Design review of a minibinder against Paenibacillaceae signal peptidase I

The binder covered a surface of signal peptidase I formed by a helical stretch and neighbouring loops, where arginines and lysines lay among aromatic and small nonpolar residues. All structures and effects on binding described here were predicted by computation, and none was measured in an experiment.

Target sequence: MKQKNDAPLFIFVEQIIHKKGWIEIPAHGSSMYPLIREGNICRFHQVQHKKIRKGDVILFHSSSGELIAHRLHTFVQQQDKELYLCKGDSNLGMDEPISFKQILGVLYSIRKTRKDILMTDLRIALWSKAMVTLPFLSRGVNRYLSRKKAQATRGTAI

Starting binder, 83 residues: KKKKKKIKKKKKKRKKKSFKKMVKLFKKLYKLLKKLFSLIKNGSSPKEIKKILQKILFVLLDMFELYLEIIEEEEEEEEEEEE

In silico complex, binder last:
């Protein structure tokens, strides 16, 4: 199996989205719990100029080149630059601000076990708005995950 | 055949246990919602209301996790029956 060392993964993802208009990526980690769980297949659509709204889950690359899908919380204007502040739903702190050039796509749907959930679903839209406006929800979700990890550590013998 | 029957009986017990857990969670949720309504009607402090909201959130997350476990168990049964 040949390993490509020269091309960052986000460039490949960007090319696919540009060509097809969308990409599907399996989710890893728990930063968007409970909306997105490990192994869910996330469909991201091409971003249109000025169509990104607070509460959207955006796919972007960090300054170190990592692919990240987190929720947009607010916009920040620094001089002539518009920056985007994102955070994972289960995270306590905001990500580093990003520019529009780092944004690759916007979450359209999540494939769960047997059905796709659209980001336009009313319940998802309410959750999205709640996450942006109610910081205690993220703290509560973070606390729940920490409790769950403690229970798994005590009960697991590998 | 004895081994297969014993496994099937064990899976049936797990389904009943999961259902009982879900019922307990619904009952807990109902009690918490009643308490939340009472606190709001009585004009209780935001801190008390926030505590109840967090308990409700935890129950909802517990129900979600249990629901996913039930679905995974059903998928395993369908695969075994097809074999």
């Amino acid at each position: 199996m040949k390993q490509k060392n020269d091309a960052p993964l986000f460039i490949f993802v960007e090319q696919i989205i540009h060509k097809k208009g969308w990409i599907e990526i399996p989710a890893h980690g728990s930063s968007m719990y409970p909306l997105i769980r490990e192994g869910n297949i996330c469909r991201f659509h091409q971003v249109q100029h000025k169509k990104i709204r607070k509460g959207d889950v955006i796919l972007f690359h960090s300054s170190s080149g990592e692919l990240i899908a987190h929720r947009l919380h607010t916009f920040v204007q620094q001089q002539d630059k518009e920056l985007y502040l994102c955070k994972g739903d289960s995270n306590l702190g905001m990500d580093e601000p990003i520019s529009f050039k780092q944004i690759l796509g916007v979450l359209y749907s999540i494939r769960k076990t047997r059905k796709d959930i659209l980001m336009t679903d009313l319940r998802i839209a309410l959750w999205s708005k709640a996450m942006v406006t109610l910081p205690f929800l993220s703290r509560g979700v973070n606390r729940y995950l920490s409790r769950k990890k403690a229970q798994a550590t005590r009960g697991t013998a590998i | 055949k004895k081994k297969k029957k014993k496994i099937k009986k064990k899976k049936k017990k797990r389904k009943k246990k999961s259902f009982k857990k879900m019922v307990k969670l619904f009952k807990k949720l109902y009690k918490l919602l009643k308490k939340l309504f009472s606190l709001i009607k009585n004009g209780s402090s935001p801190k008390e209301i926030k505590k109840i909201l967090q308990k409700i959130l935890f129950v909802l997350l517990d129900m979600f996790e249990l629901y996913l476990e039930i679905i995974e168990e059903e998928e395993e049964e369908e695969e075994e029956e097809e074999e």

The helical part of the target site comprised F136, L137, R139, G140, V141, R143, Y144, R147 and K148. Loops supplied Y33, P34 and R37, along with T113, R114 and K115. The starting binder met this surface with its second helix, from Q54 beside target R143 to E78 beside target R114. Each variant was made from, and compared with, the best design so far, called the incumbent.

1. E65L with E75F ranked far worse, and the starting design remained the incumbent. Binder E65 had hydrogen-bonded to target Y33 and formed salt bridges with R37 and K148, whereas E75 had only grazed target T113 and R114. The variant could not be placed reliably, so its contacts were unknown. Leucine can form neither kind of polar bond, a plausible cost, although its effect was not separated from that of E75F.

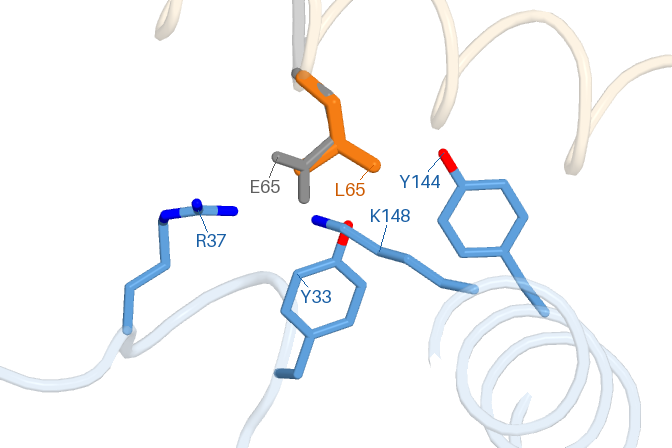
E65L near target Y33, R37, Y144 and K148, with the variant overlaid on the earlier pose, the old side chain gray, the new one orange and target residues blue. Dashes in these pictures mark polar contacts in a single prediction; the text follows the consensus of the predictions, so the two can differ.

2. K11F with Q54E increased predicted affinity, and both edits were carried forward. Binder Q54 had hydrogen-bonded to target R143; E54 still lay against that arginine and now formed a salt bridge with it. Position 11, in the first helix, had no persistent target contact before or after. Adding a complementary charge with little change in shape was the likelier explanation, though neither edit was tested alone.

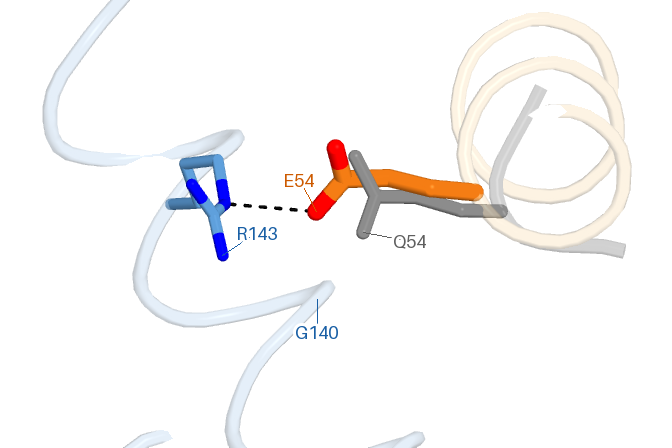
Q54E beside target G140 and R143.

3. L61E with E78Y was predicted to impair binding severely, and the pair was dropped. Binder L61 had rested against target P34 and Y144, and E78 had paired with the charge of target R114. No dependable binding arrangement emerged for the variant. Putting a carboxylate against nonpolar rings and removing a salt bridge could each have contributed.

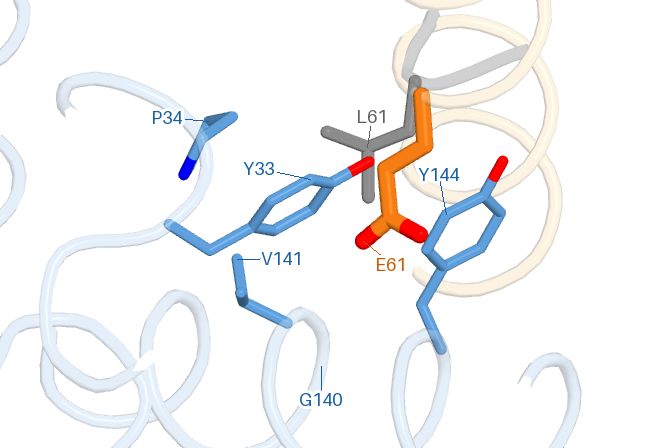
L61E, overlaid on the earlier pose, among target Y33, P34, G140, V141 and Y144.

4. F58H improved the modelled interface and gave the new incumbent. The phenylalanine had lain against target G140, R143, Y144 and R147. Histidine kept the packing with R143 and Y144 while adding hydrogen bonds to R147 and the backbone of G140, and binder L61 gained contact with target Y33. A smaller ring with polar nitrogens apparently suited a spot that offered both a packing surface and hydrogen-bond partners.

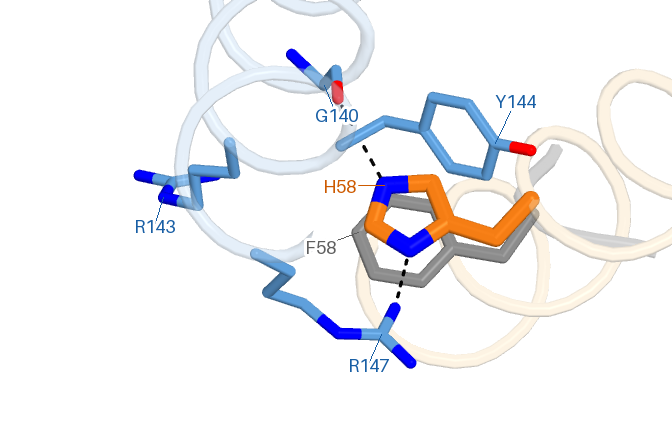
F58H with target G140, R143, Y144 and R147.

5. L57V with F64M made a far poorer predicted binder and was not kept. Binder L57 had covered target G140, and F64 had leaned on target P34 and R37. The variant's position was too uncertain to assign contacts. Because glycine has no side chain, valine may have been too short to reach it, and flexible methionine may have replaced the flat ring poorly; the pair could not distinguish these explanations.

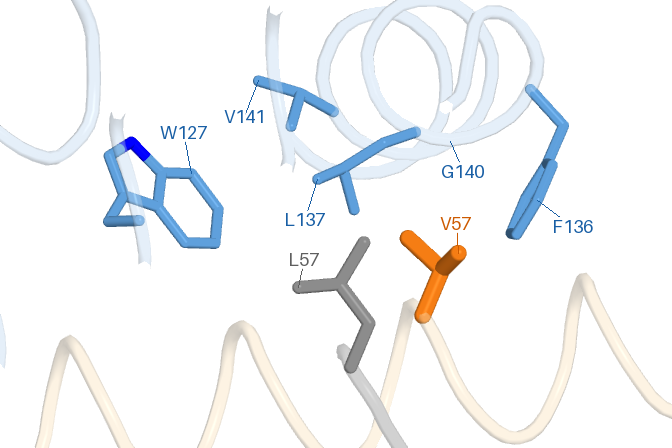
L57V with target W127, F136, L137, G140 and V141.

6. E54W with H58Y sharply decreased predicted affinity, leaving the incumbent in place. Binder E54 had formed the salt bridge to target R143, and H58 the hydrogen bonds to target G140 and R147. No trustworthy pose was obtained. Tryptophan removed the charge and tyrosine could not reproduce histidine's hydrogen-bond geometry, and larger rings a helical turn apart may also have crowded the target helix.

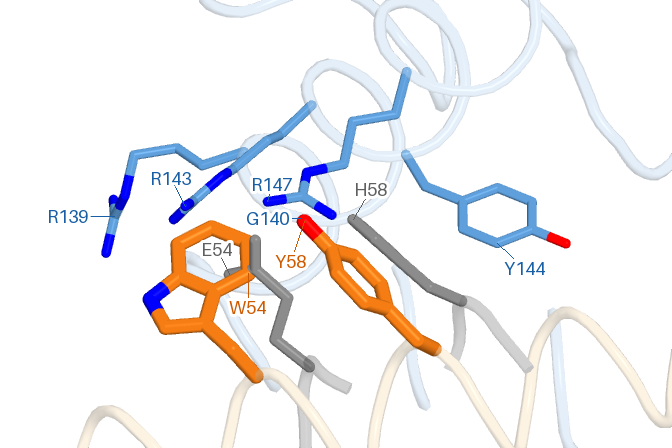
H58Y and E54W with target R139, G140, R143, Y144 and R147.

7. L57I with H58Q ranked far worse and was discarded. Both original residues had met target G140, L57 by packing and H58 through a backbone hydrogen bond, but their replacements could not be located with confidence. Isoleucine, like valine, branches next to the backbone and may have fitted poorly there, while glutamine kept polarity but gave up the ring. Either edit, or both, could have been responsible.

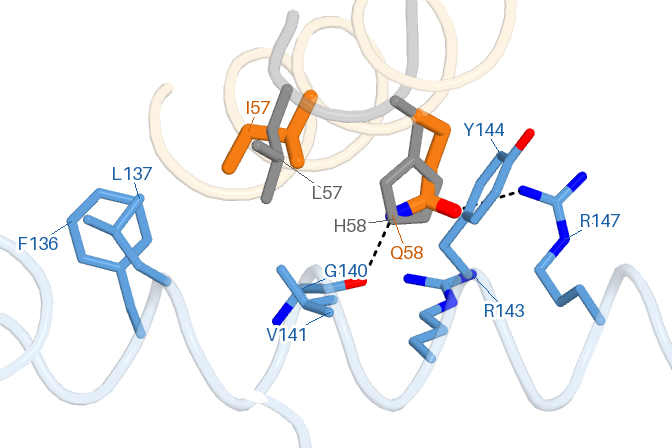
H58Q and L57I with target F136, L137, G140, V141, R143, Y144 and R147.

8. L68E with I71Q was predicted to improve binding, and both edits entered the incumbent. Binder Q71 lay against target R114, as the isoleucine had, and added a hydrogen bond to it. E68 retained leucine's contact with target R37, without a modelled salt bridge. Polar side chains probably suited these loop arginines better than hydrocarbon did, although the share of each edit was unresolved.

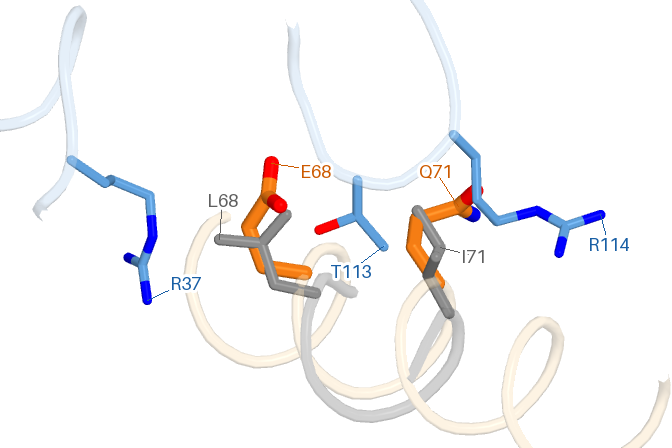
I71Q and L68E with target R37, T113 and R114.

9. E65D left predicted affinity about the same and was not adopted. The shorter acid preserved the packing and hydrogen bond with target Y33 and the salt bridge with R37, and added a hydrogen bond to Y144. Elsewhere, binder D62 gained a salt bridge to target K148, while H58 lost its hydrogen bond to target R147. These changes may have offset each other, and either acid appeared acceptable.

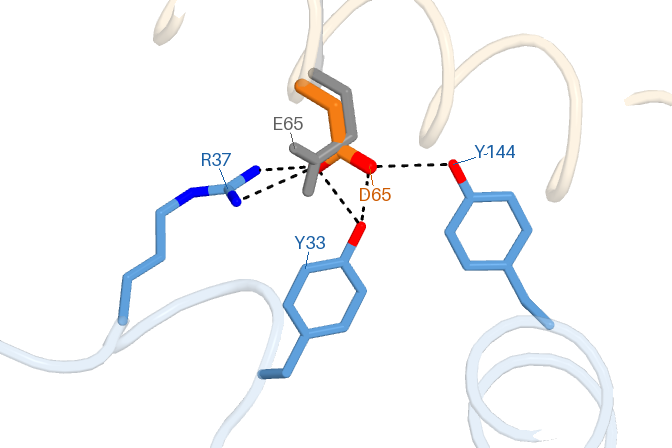
E65D with target Y33, R37 and Y144.

10. S18N ranked about level with the incumbent, which was retained. Neither residue at this first-helix position made lasting contact with the target. Binder D62 gained the salt bridge to target K148 and E54 lost its packing against target R143, but these distant shifts had no evident net effect.

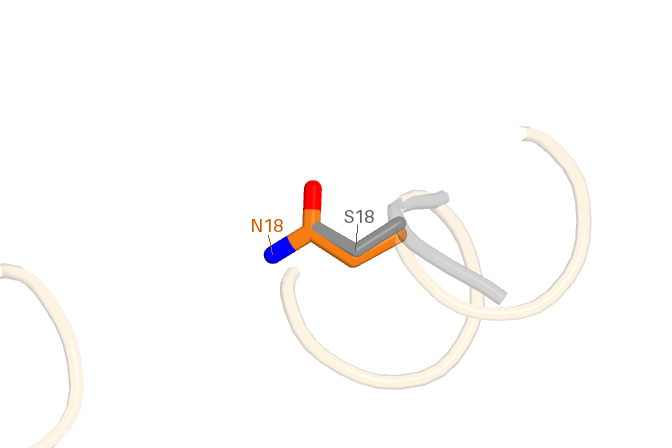
S18N, with no target residue near enough to be drawn.

11. E75A made little difference to predicted binding and was not carried forward. The glutamate had only brushed target T113 and R114, and alanine just reached R114, so this acid seemed dispensable. The bridge from binder D62 to target K148 appeared again, and its recurrence after unrelated neutral edits suggested that it counted for little.

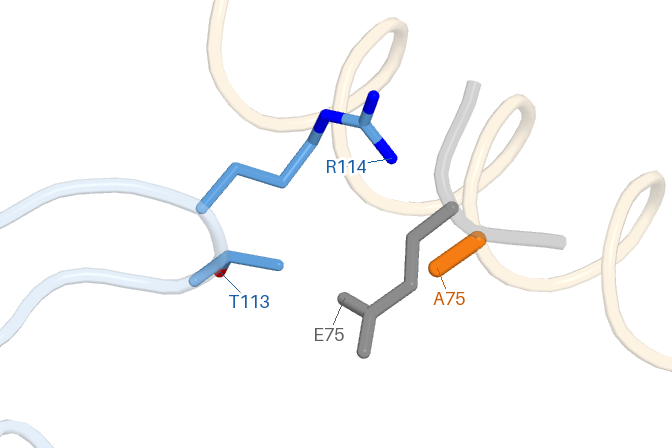
E75A near target T113 and R114.

12. With E54H and F64M, the modelled interface deteriorated, and the incumbent stood. Binder H54 contacted target F136 and G140 and hydrogen-bonded to the F136 backbone, but the salt bridge to R143 was gone. M64 still met target P34 but no longer R37. Binder E68 also gained a hydrogen bond to target T113. The new contacts apparently failed to make up for the lost charge pair, the lost ring, or both.

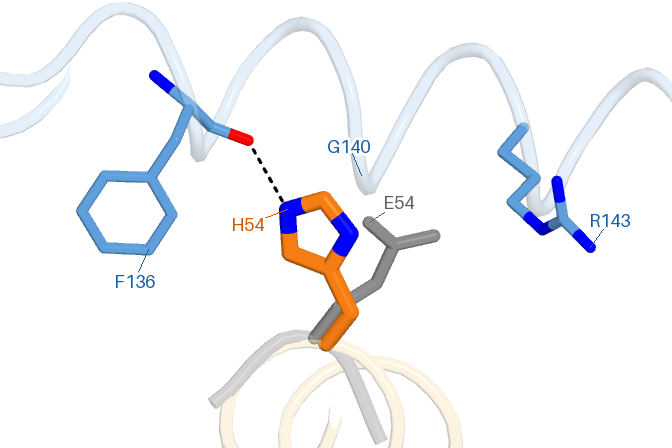
E54H with target F136, G140 and R143.

13. L32N produced a roughly equivalent predicted binder and was set aside. Position 32 lay in the first helix and engaged the target steadily with neither side chain, consistent with the indifference to swapping a nonpolar residue for a polar one.

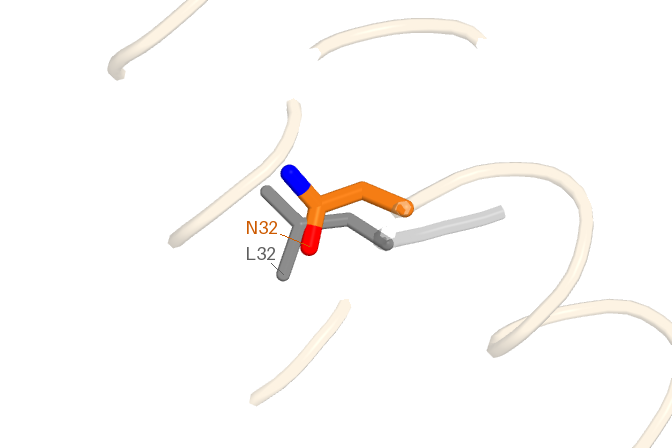
L32N, with no target residue within drawing distance.

14. L61F decreased predicted affinity, so leucine stayed. Binder L61 had nestled among target Y33, P34, V141 and Y144. Phenylalanine kept those neighbours and reached W127, while binder K50 and E54 gained contact with target F136, and L57 with target L137. The added contacts did not explain the decline, though the rigid, larger ring may have fitted less comfortably.

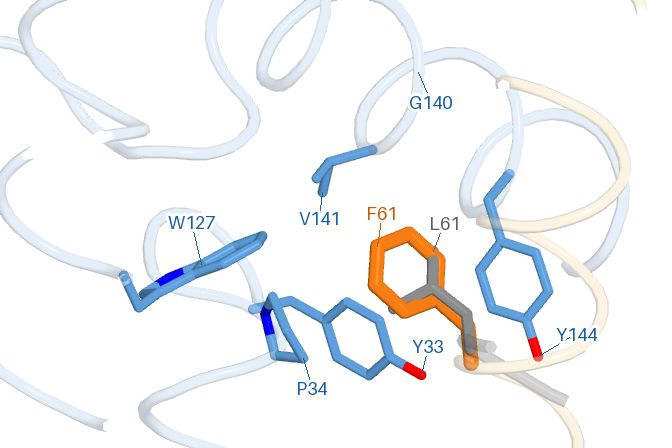
L61F among target Y33, P34, W127, G140, V141 and Y144.

15. L53H with E78D ranked far worse and was rejected. The binder adopted a different pose. L53 had packed against target F136, whereas H53 only skimmed R139; D78 kept the salt bridge to target R114 and also lay against it. Losing the nonpolar contact at 53 was a plausible cause, but the shorter acid could also have encouraged the shift.

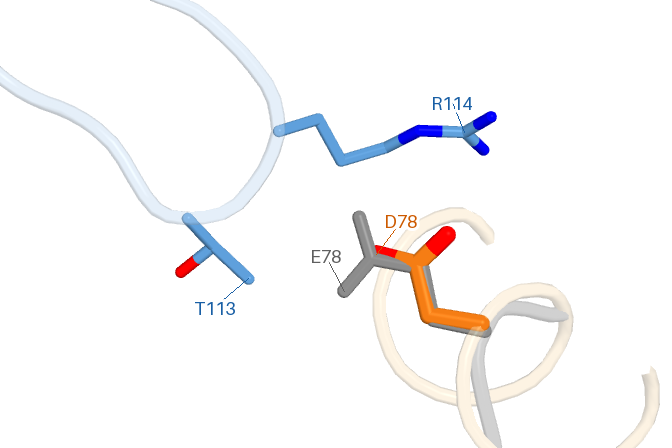
E78D near target T113 and R114, with the old binder overlaid on the new pose.

The best design overall was variant 8, which carried K11F, Q54E, F58H, L68E and I71Q. It ranked far better than the start, and its interface was predicted with confidence.

Final sequence: KKKKKKIKKKFKKRKKKSFKKMVKLFKKLYKLLKKLFSLIKNGSSPKEIKKILEKILHVLLDMFELYEEIQEEEEEEEEEEEE

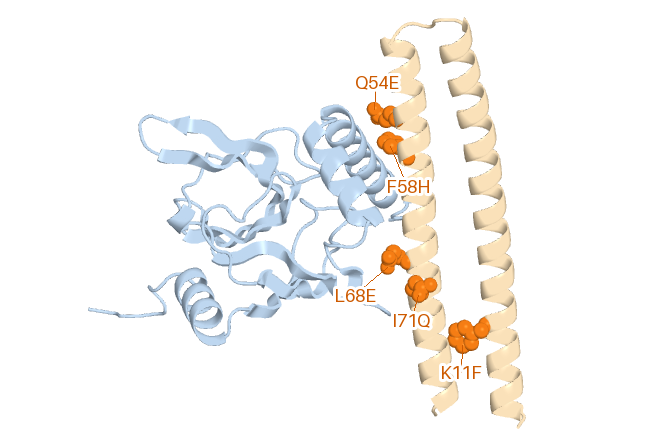
The whole final complex, with the target pale blue, the binder pale orange and side chains that differ from the start as orange spheres.

The predictions favored a binder helix with closely fitted nonpolar contacts: L53 on target F136, L57 over G140, L61 among Y33, P34, V141 and Y144, and F64 against P34 and R37. Of these binder positions, only 61 was edited alone, and leucine outranked phenylalanine there.

Around them, the predictions favored polar partners for the target's arginines and tyrosines. Histidine at 58, bonding to target G140 and R147, had the most direct support, and either acid served at 65 beside target Y33 and R37. Paired edits supported E54 facing target R143, E68 beside R37 and Q71 against R114. Binder D62 bonded to target Y144, and E74 and E78 to R114, although their individual worth was untested.

The changes to avoid, mostly on evidence from paired edits, were removing the acids at 54, 65 or 78, adding charge or bulk at 61, and placing histidine at 53, valine or isoleucine at 57, tyrosine or glutamine at 58, or methionine at 64. Edits at 18, 32 and 75 offered no predicted gain, and additional contacts alone did not guarantee a better predicted binder.